# Side-chain changes at a nanobody interface with the TusC homolog

The target is the protein TusC homolog from Pseudomonas aeruginosa.

Target sequence: MSQSLLIISRQSPWSGPSAREALDIALAGGAFDLPVGMLFLDDGAFQLAPGQHPAHLQQKDLQANLQALPMFGVDDLYVSARSLRERGLAEERLALAVEVLDDQALRDLLQRYDQVITL

Starting nanobody, numbered sequentially: DVQLVESGGGLVQPGGSLRLSCAASGFIFEGDIDGWFRQAPGKEREFIGTIYWDGEVIWYAVSEKGRFTISRDNSKNTLYLQMNSLRPEDTAVYYCARVNLGSGIGPGPYWGQGTLVTVSS

Backbone model:
Amino acid sequence: MSQSLLIISRQSPWSGPSAREALDIALAGGAFDLPVGMLFLDDGAFQLAPGQHPAHLQQKDLQANLQALPMFGVDDLYVSARSLRERGLAEERLALAVEVLDDQALRDLLQRYDQVITL
Amino acid sequence: DVQLVESGGGLVQPGGSLRLSCAASGFIFEGDIDGWFRQAPGKEREFIGTIYWDGEVIWYAVSEKGRFTISRDNSKNTLYLQMNSLRPEDTAVYYCARVNLGSGIGPGPYWGQGTLVTVSS
């Protein structure tokens, strides 16, 4: 029985390597056919912001790799509704198809996974 | 193409230790991610842990926490699994695997043929 893994990505694309590391774990999990999901929380919501500044090289590269998640079989993608609101991000303008969760749904999500890691 | 060959399996007593090796052909590429898995008779393949090409461990399965350690020696293109405090339920065929994420879409995953570990008195 394969253990399920939820990856919580909490850092912006510009605050160091954590956003990329979380994505690499998700892609590796998908590539190995493991049951993984990914939750964008807090400043991690900025990873989903529309690309309005093409000169932001790190953000641009990250979003291109984020689009690969479904291709690697990682379809369980979530974002905190509160995190979006607090950052002025509109859910209809996100760069990646994700399920938007309120706080109760977030609590429920965490209980559905065997392992949770936070970056 | 990369070829992966596991070795070091064998018979070990409960409480013992064993170090498995996974020799890889070719070069290590940026974006290579290696994993260890096992499959016990009659069970589905189980994930053990993964490691980056640069030697940083990504994560371990919770059930193996504290007993198993993944490492690599890039000068030998070899991945290791150190298993301690072995139990009969650790009896399985152990596999290594590699995938490359450097371009977002790469060949693989590549799997080794496996090495048998038997934990028994």

All structures and binding effects described here are computed predictions, and none has been measured.

## CDR3 and the CDR2 strand

The first variant combines I58L in the binder's CDR2 with L101F in its CDR3. I58 rests against target I25, and L101 against target L27 and F72. The variant scores about level with the starting design, which remains the baseline for comparison. L58 keeps the same partner, while F101 adds target A28 and a backbone hydrogen bond to target R20. Binder Y52 and I105 lose their packing, which may offset these additions.

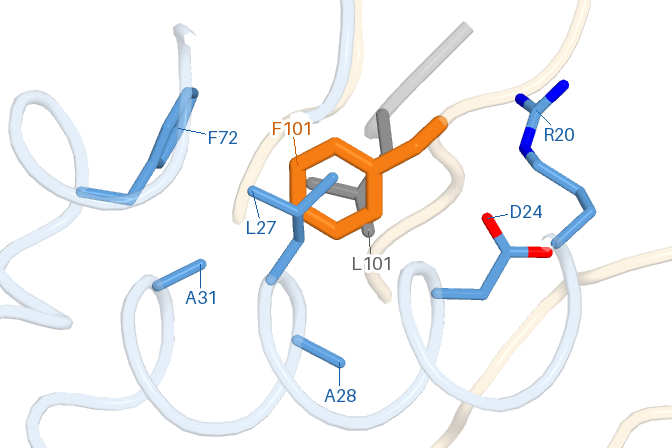
L101F beside target R20, D24, L27, A28, A31 and F72, with the old side chain gray, the new one orange and target residues blue. Throughout, dashed lines are the polar contacts of just the one model drawn; the discussion ignores those that don't recur across predictions.

W59Q and A97S alter a tryptophan that covers target L5, I25 and L34 and an alanine that meets target F32. Predicted affinity decreases, and the binder can no longer be placed reliably. Putting a polar amide against aliphatic side chains is a plausible cause, although the serine may contribute.

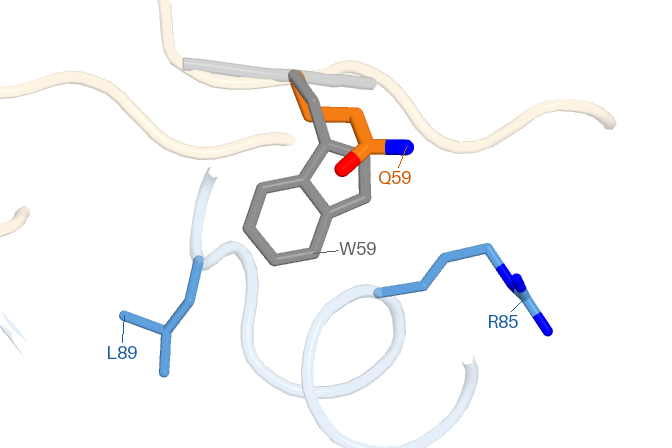
W59Q with target R85 and L89, the old binder laid onto the new pose.

The next variant repeats I58L and L101F, at the contacts with target I25, L27 and F72, and adds D32Y at a CDR1 position with no regular partner. It scores below the baseline and has no dependable binding mode. Comparison with the first variant implicates D32Y in this setting, but the contacts offer no explanation.

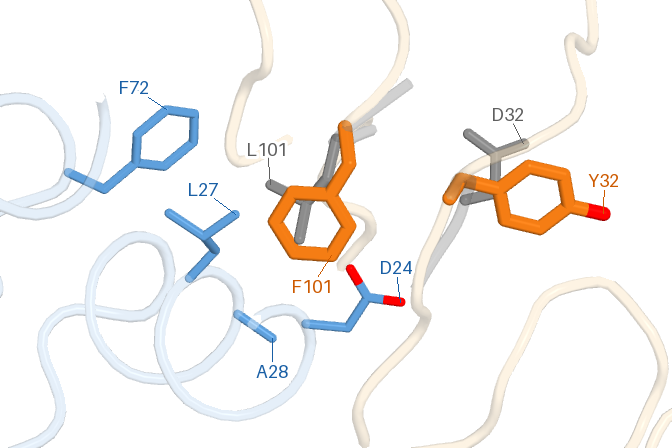
L101F and D32Y, with target D24, L27, A28 and F72.

L101F is then paired with I105V, changing the leucine on target L27 and F72 and the isoleucine on target M71. The modelled interface improves, and both changes enter the baseline. F101 retains the leucine's partners and also reaches target A28, whereas V105 makes no persistent contact. The ring probably covers this nonpolar patch more fully, but since L101F brings no net gain alongside I58L, the credit belongs to the pair.

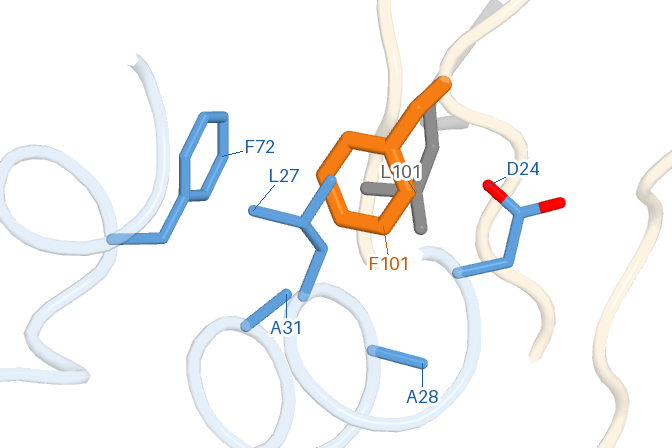
L101F among target D24, L27, A28, A31 and F72.

## The loops facing target E21 and D24

G31R and P107I replace a CDR1 glycine that grazes target D24 and a CDR3 proline lying against target F72. This variant outperforms the baseline in silico and takes its place. R31 forms a salt bridge with target D24 and lies along target R20, while I107 keeps the proline's partner. The new ion pair is the likeliest benefit, apparently outweighing the repulsion between the arginines, though neither change is tested separately.

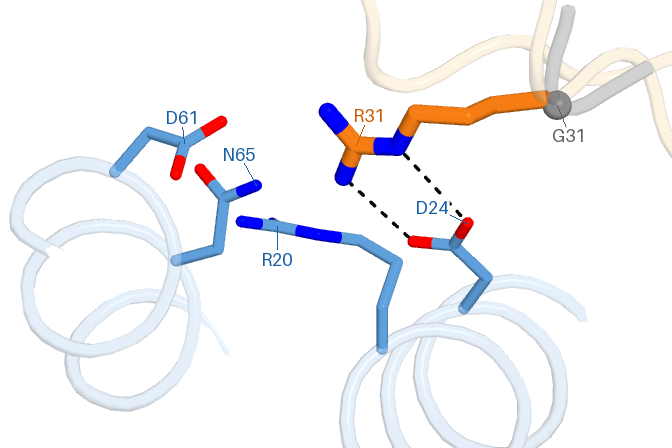
G31R with target R20, D24, D61 and N65.

E56R, made alone, reverses the charge of a CDR2 glutamate close to target E21. Predicted affinity increases slightly, and the change is kept. R56 forms a salt bridge with that target glutamate, so the gain probably comes from turning repulsion into attraction. Competition from water often limits what such a bridge is worth.

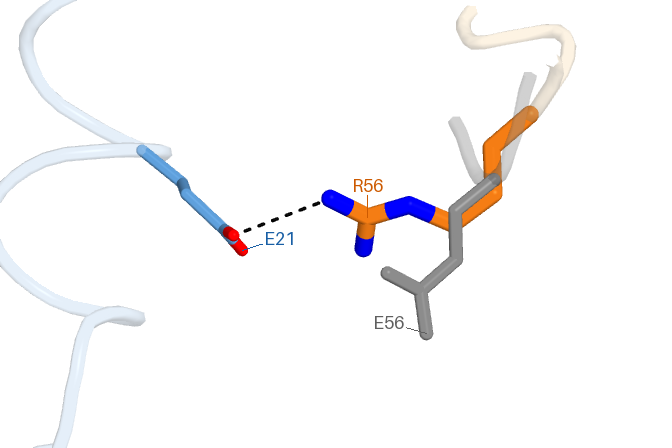
E56R and target E21, the old binder laid onto the new pose.

Y52K and F101W come next. In the baseline, Y52 leans on target E21 and hydrogen-bonds to target D24, while F101 covers target L27, A28 and F72. The modelled interface deteriorates, and neither change is retained. K52 gains a salt bridge to target E21, but the tyrosine's hydrogen bond and the bridge from binder R31 to target D24 disappear. W101 trades target A28 and F72 for the more polar D24 and N65. Either rearrangement could cost more than the new bridge provides.

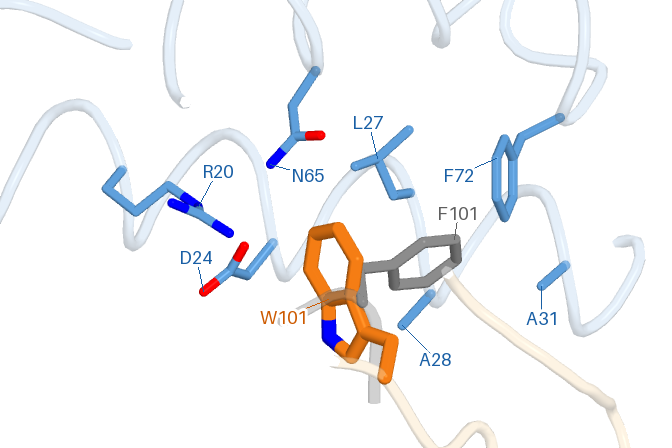
F101W with target residues including D24, L27, A28, N65 and F72.

R31H replaces an arginine that now sits beside target R20 and bridges to target D24 and D61. The variant scores below the baseline, so R31 stays. H31 offers only a hydrogen bond to target D24, and binder Y60 and V62 lose their contacts with target Q115. Histidine is shorter and mostly neutral, which suggests that this position benefits from reach and positive charge.

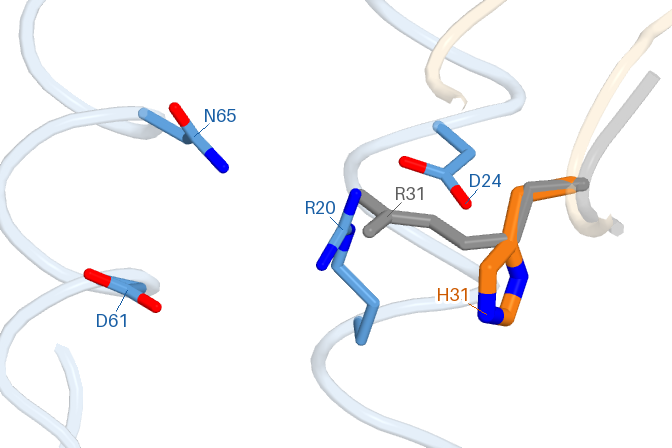
R31H with target R20, D24, D61 and N65.

## The surface around target A28, F32 and L34

At the base of CDR3, A97F and R98I change an alanine touching target F32 and an arginine that only brushes it. Predicted affinity decreases sharply, and the pair is dropped. No reliable complex emerges. A phenyl ring may not fit where a methyl group already meets the target, although the loss of the arginine could also matter.

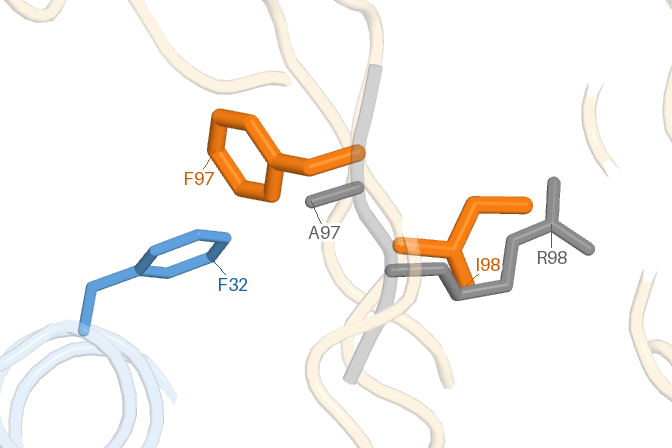
A97F and R98I with target F32.

Further along the loop, N100A replaces a residue with no lasting target contact, and P109L replaces a proline against target F32. The variant scores slightly above the baseline, and both changes carry forward. A100 remains without a partner, and L109 stays on the target ring, perhaps fitting it more closely. Binder I107 gains target L27, and binder F101 exchanges target A28 and F72 for D24, so an adjustment of the whole loop is also plausible.

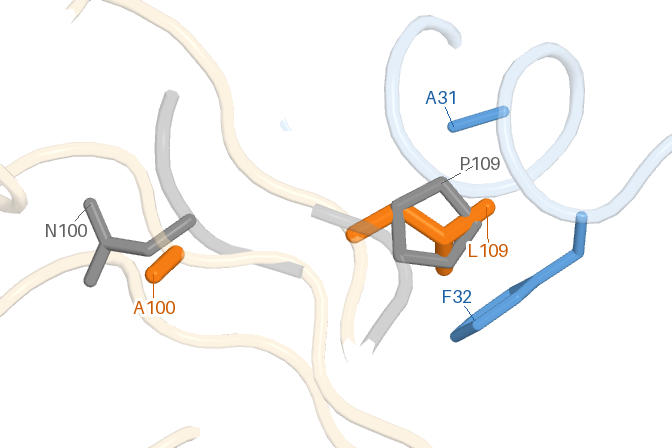
P109L and N100A with target A31 and F32.

I33Y and V99I enlarge two binder residues that share target A28. I33 also meets target D24 and I25, and V99 meets target F32. The modelled interface deteriorates markedly, leaving the baseline unchanged. Y33 gives up target D24 and I25 for F32, I99 adds target A31, and binder T50 loses target F32. The extra volume probably crowds a region that is already closely fitted, though the share of each change is unknown.

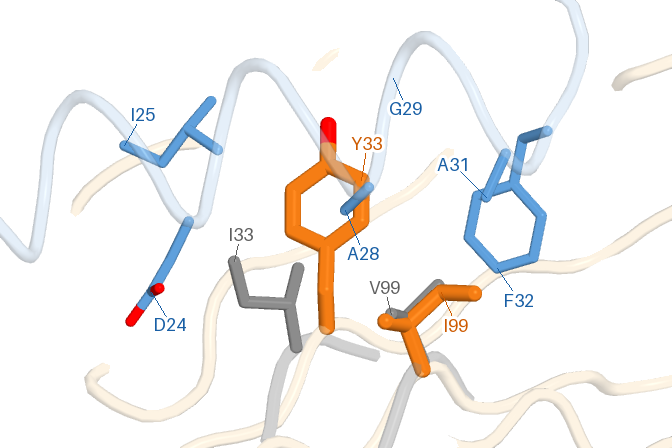
I33Y and V99I with target D24, I25, A28, G29, A31 and F32.

W59I alone substitutes a smaller hydrophobic residue for the tryptophan, here resting on target L5 and L34. It underperforms in silico and is discarded. I59 contacts target I25 and I117 instead, and binder I58 loses target I25. Hydrophobicity by itself seems insufficient at this position, where the broad indole can span the two target leucines.

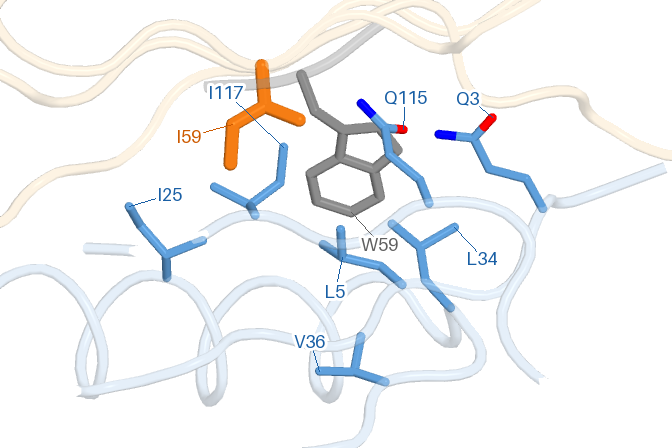
W59I with target residues including L5, I25, L34 and I117.

A97Y places a tyrosine where the binder's alanine meets target F32. The variant scores far below the baseline, and its placement on the target is uncertain. Because the change stands alone, the loss can be assigned to position 97. Together with the A97F variant, it suggests that there is too little room for an aromatic ring.

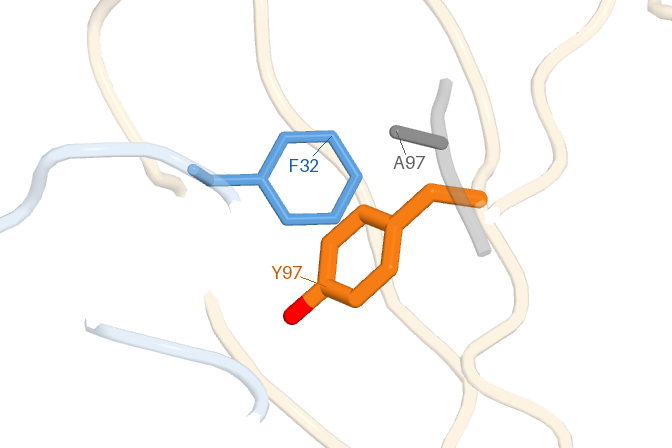
A97Y with target F32.

## CDR2 and the loop margins

D32F and W53S affect binder positions in CDR1 and CDR2 that have no consistent target partner. Predicted affinity increases, and this variant becomes the baseline. Neither new residue engages the target steadily, but binder Y52 now packs against target D24 and binder V105 reaches target A64. An indirect effect on loop shape is possible, as direct contacts do not account for the gain.

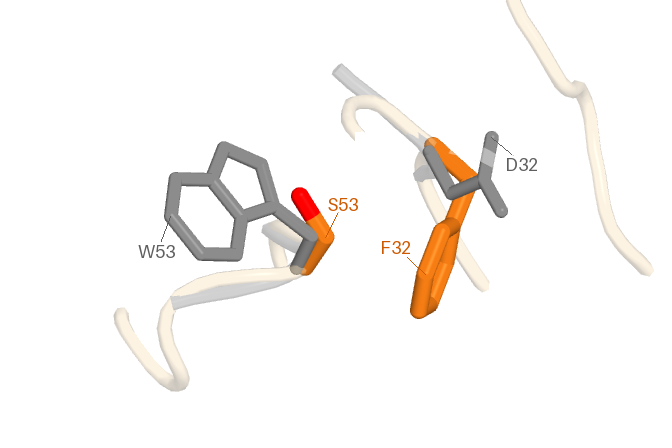
D32F and W53S, with no target residue near enough to be drawn.

Y52K is now combined with R98I. Y52 contacts target E21, D24 and I25 and hydrogen-bonds to D24, while R98 skims target F32. The variant underperforms by a wide margin in silico and is set aside. K52 retains only packing against target E21, I98 stays marginal, and binder W111 loses target F32. The missing hydrogen bond may matter, as in the earlier lysine variant, but R98I could also disturb the base of CDR3.

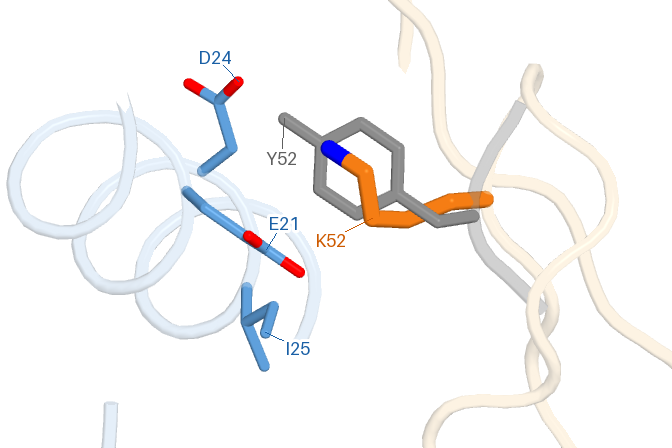
Y52K with target E21, D24 and I25.

S53F, I58L and S103P are made together. Of the original binder residues, only I58 has a steady partner, target I25. The modelled interface improves, and all three changes are adopted. L58 keeps that partner, while F53 and P103 have none, so the contacts leave the result unexplained. Proline may restrict CDR3 to a suitable shape, but its effect is not isolated.

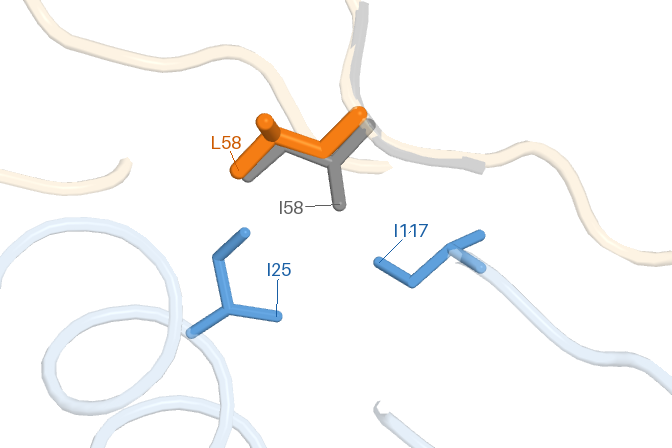
I58L with target I25 and I117.

W59L and A97I change the tryptophan spanning target L5, I25 and L34 and the alanine against target F32. Predicted affinity decreases, and the baseline stands. L59 touches target L5, Q115 and I117 but, like isoleucine before it, misses target L34. I97 still meets target F32, while binder T50 and L109 lose that ring and binder I33 and F47 gain it. Reduced coverage at position 59 and crowding at position 97 are both plausible.

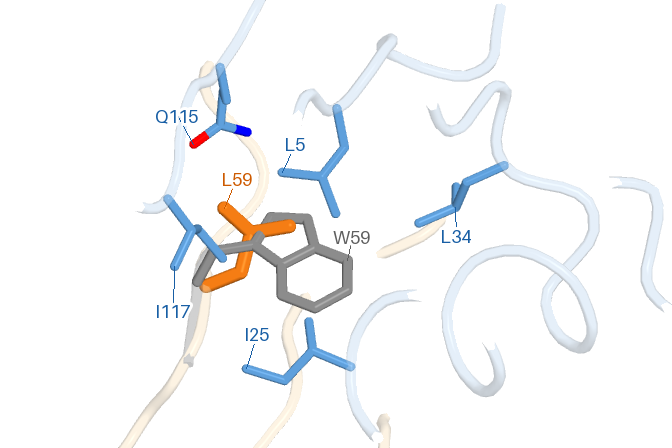
W59L with target L5, I25, L34, Q115 and I117.

G104S adds a small polar side chain to a CDR3 glycine in glancing contact with target D61 and N65. Predicted affinity is essentially unchanged, and glycine is retained. S104 touches the same residues just as lightly, so its hydroxyl appears to find no useful partner.

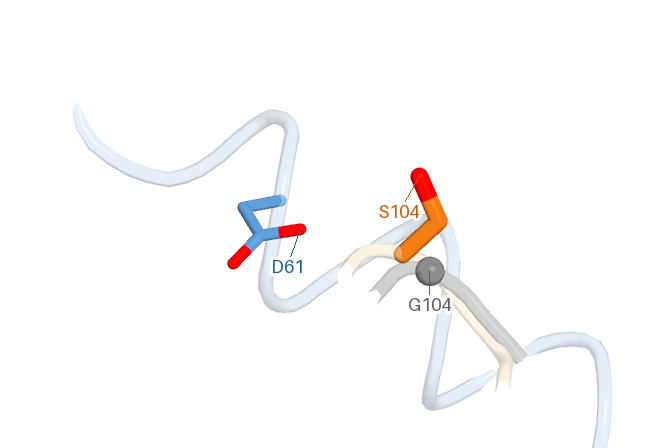
G104S near target D61.

Y52Q and G104L replace the tyrosine that lies on target E21 and hydrogen-bonds to target D24, along with the glycine near target D61 and N65. The variant scores below the baseline and is not kept. Q52 merely grazes target E21, L104 remains peripheral, and binder T50 and W59 lose target F32 and L34, respectively. Loss of the tyrosine's ring and hydroxyl is the likelier cause, although a cost from leucine cannot be excluded.

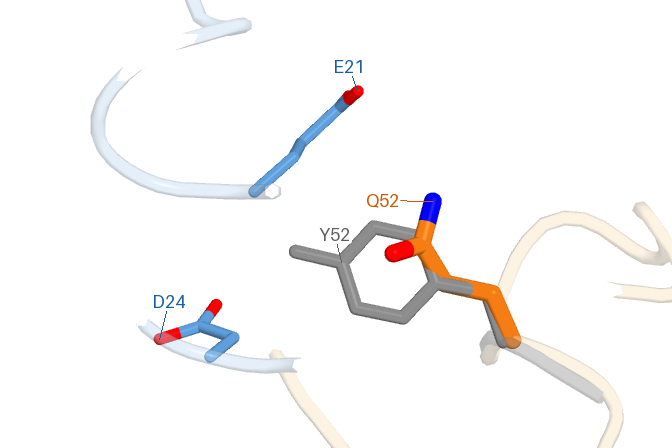
Y52Q with target E21 and D24.

## The interface as a whole

The best design is the baseline established by S53F, I58L and S103P. It also carries G31R, D32F, E56R, N100A, L101F, I105V, P107I and P109L. It scores far above the starting nanobody, and its interface is predicted with confidence.

Final sequence: DVQLVESGGGLVQPGGSLRLSCAASGFIFERFIDGWFRQAPGKEREFIGTIYFDGRVLWYAVSEKGRFTISRDNSKNTLYLQMNSLRPEDTAVYYCARVAFGPGVGIGLYWGQGTLVTVSS

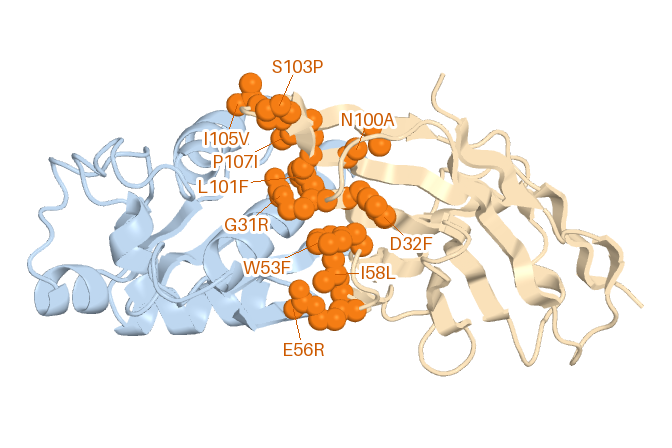
The final complex, with the target pale blue, the binder pale orange and side chains that differ from the start as orange spheres.

The predictions favor a closely fitted hydrophobic centre. Binder F37, T50, A97, V99 and L109 surround target F32, while binder I33 and V99 meet target A28. Position 97 does best as alanine, and enlarging 33 and 99 together is strongly disfavored. Binder W59 supplies a broad ring over target L5, I25 and L34, and every variant with a smaller residue there scores lower. Binder F101 and I107 provide nonpolar cover for target L27, with I107 also reaching F72. The unchanged framework residues Y60 and V62 add backbone hydrogen bonds to target Q115 and Q3.

At the target's acidic patch, the predictions favor binder arginines at 31 and 56, paired with target D24 and E21, and a tyrosine at 52 that both packs and hydrogen-bonds. Positive charge is not a general remedy, since both variants with lysine at 52 score lower, though each carries another change. The models therefore argue against bulk at binder position 97, a smaller residue at 59, histidine at 31 and, less certainly, loss of Y52 or R98. They leave room for gains at loop positions with no direct target contact, although those gains appear only in combinations.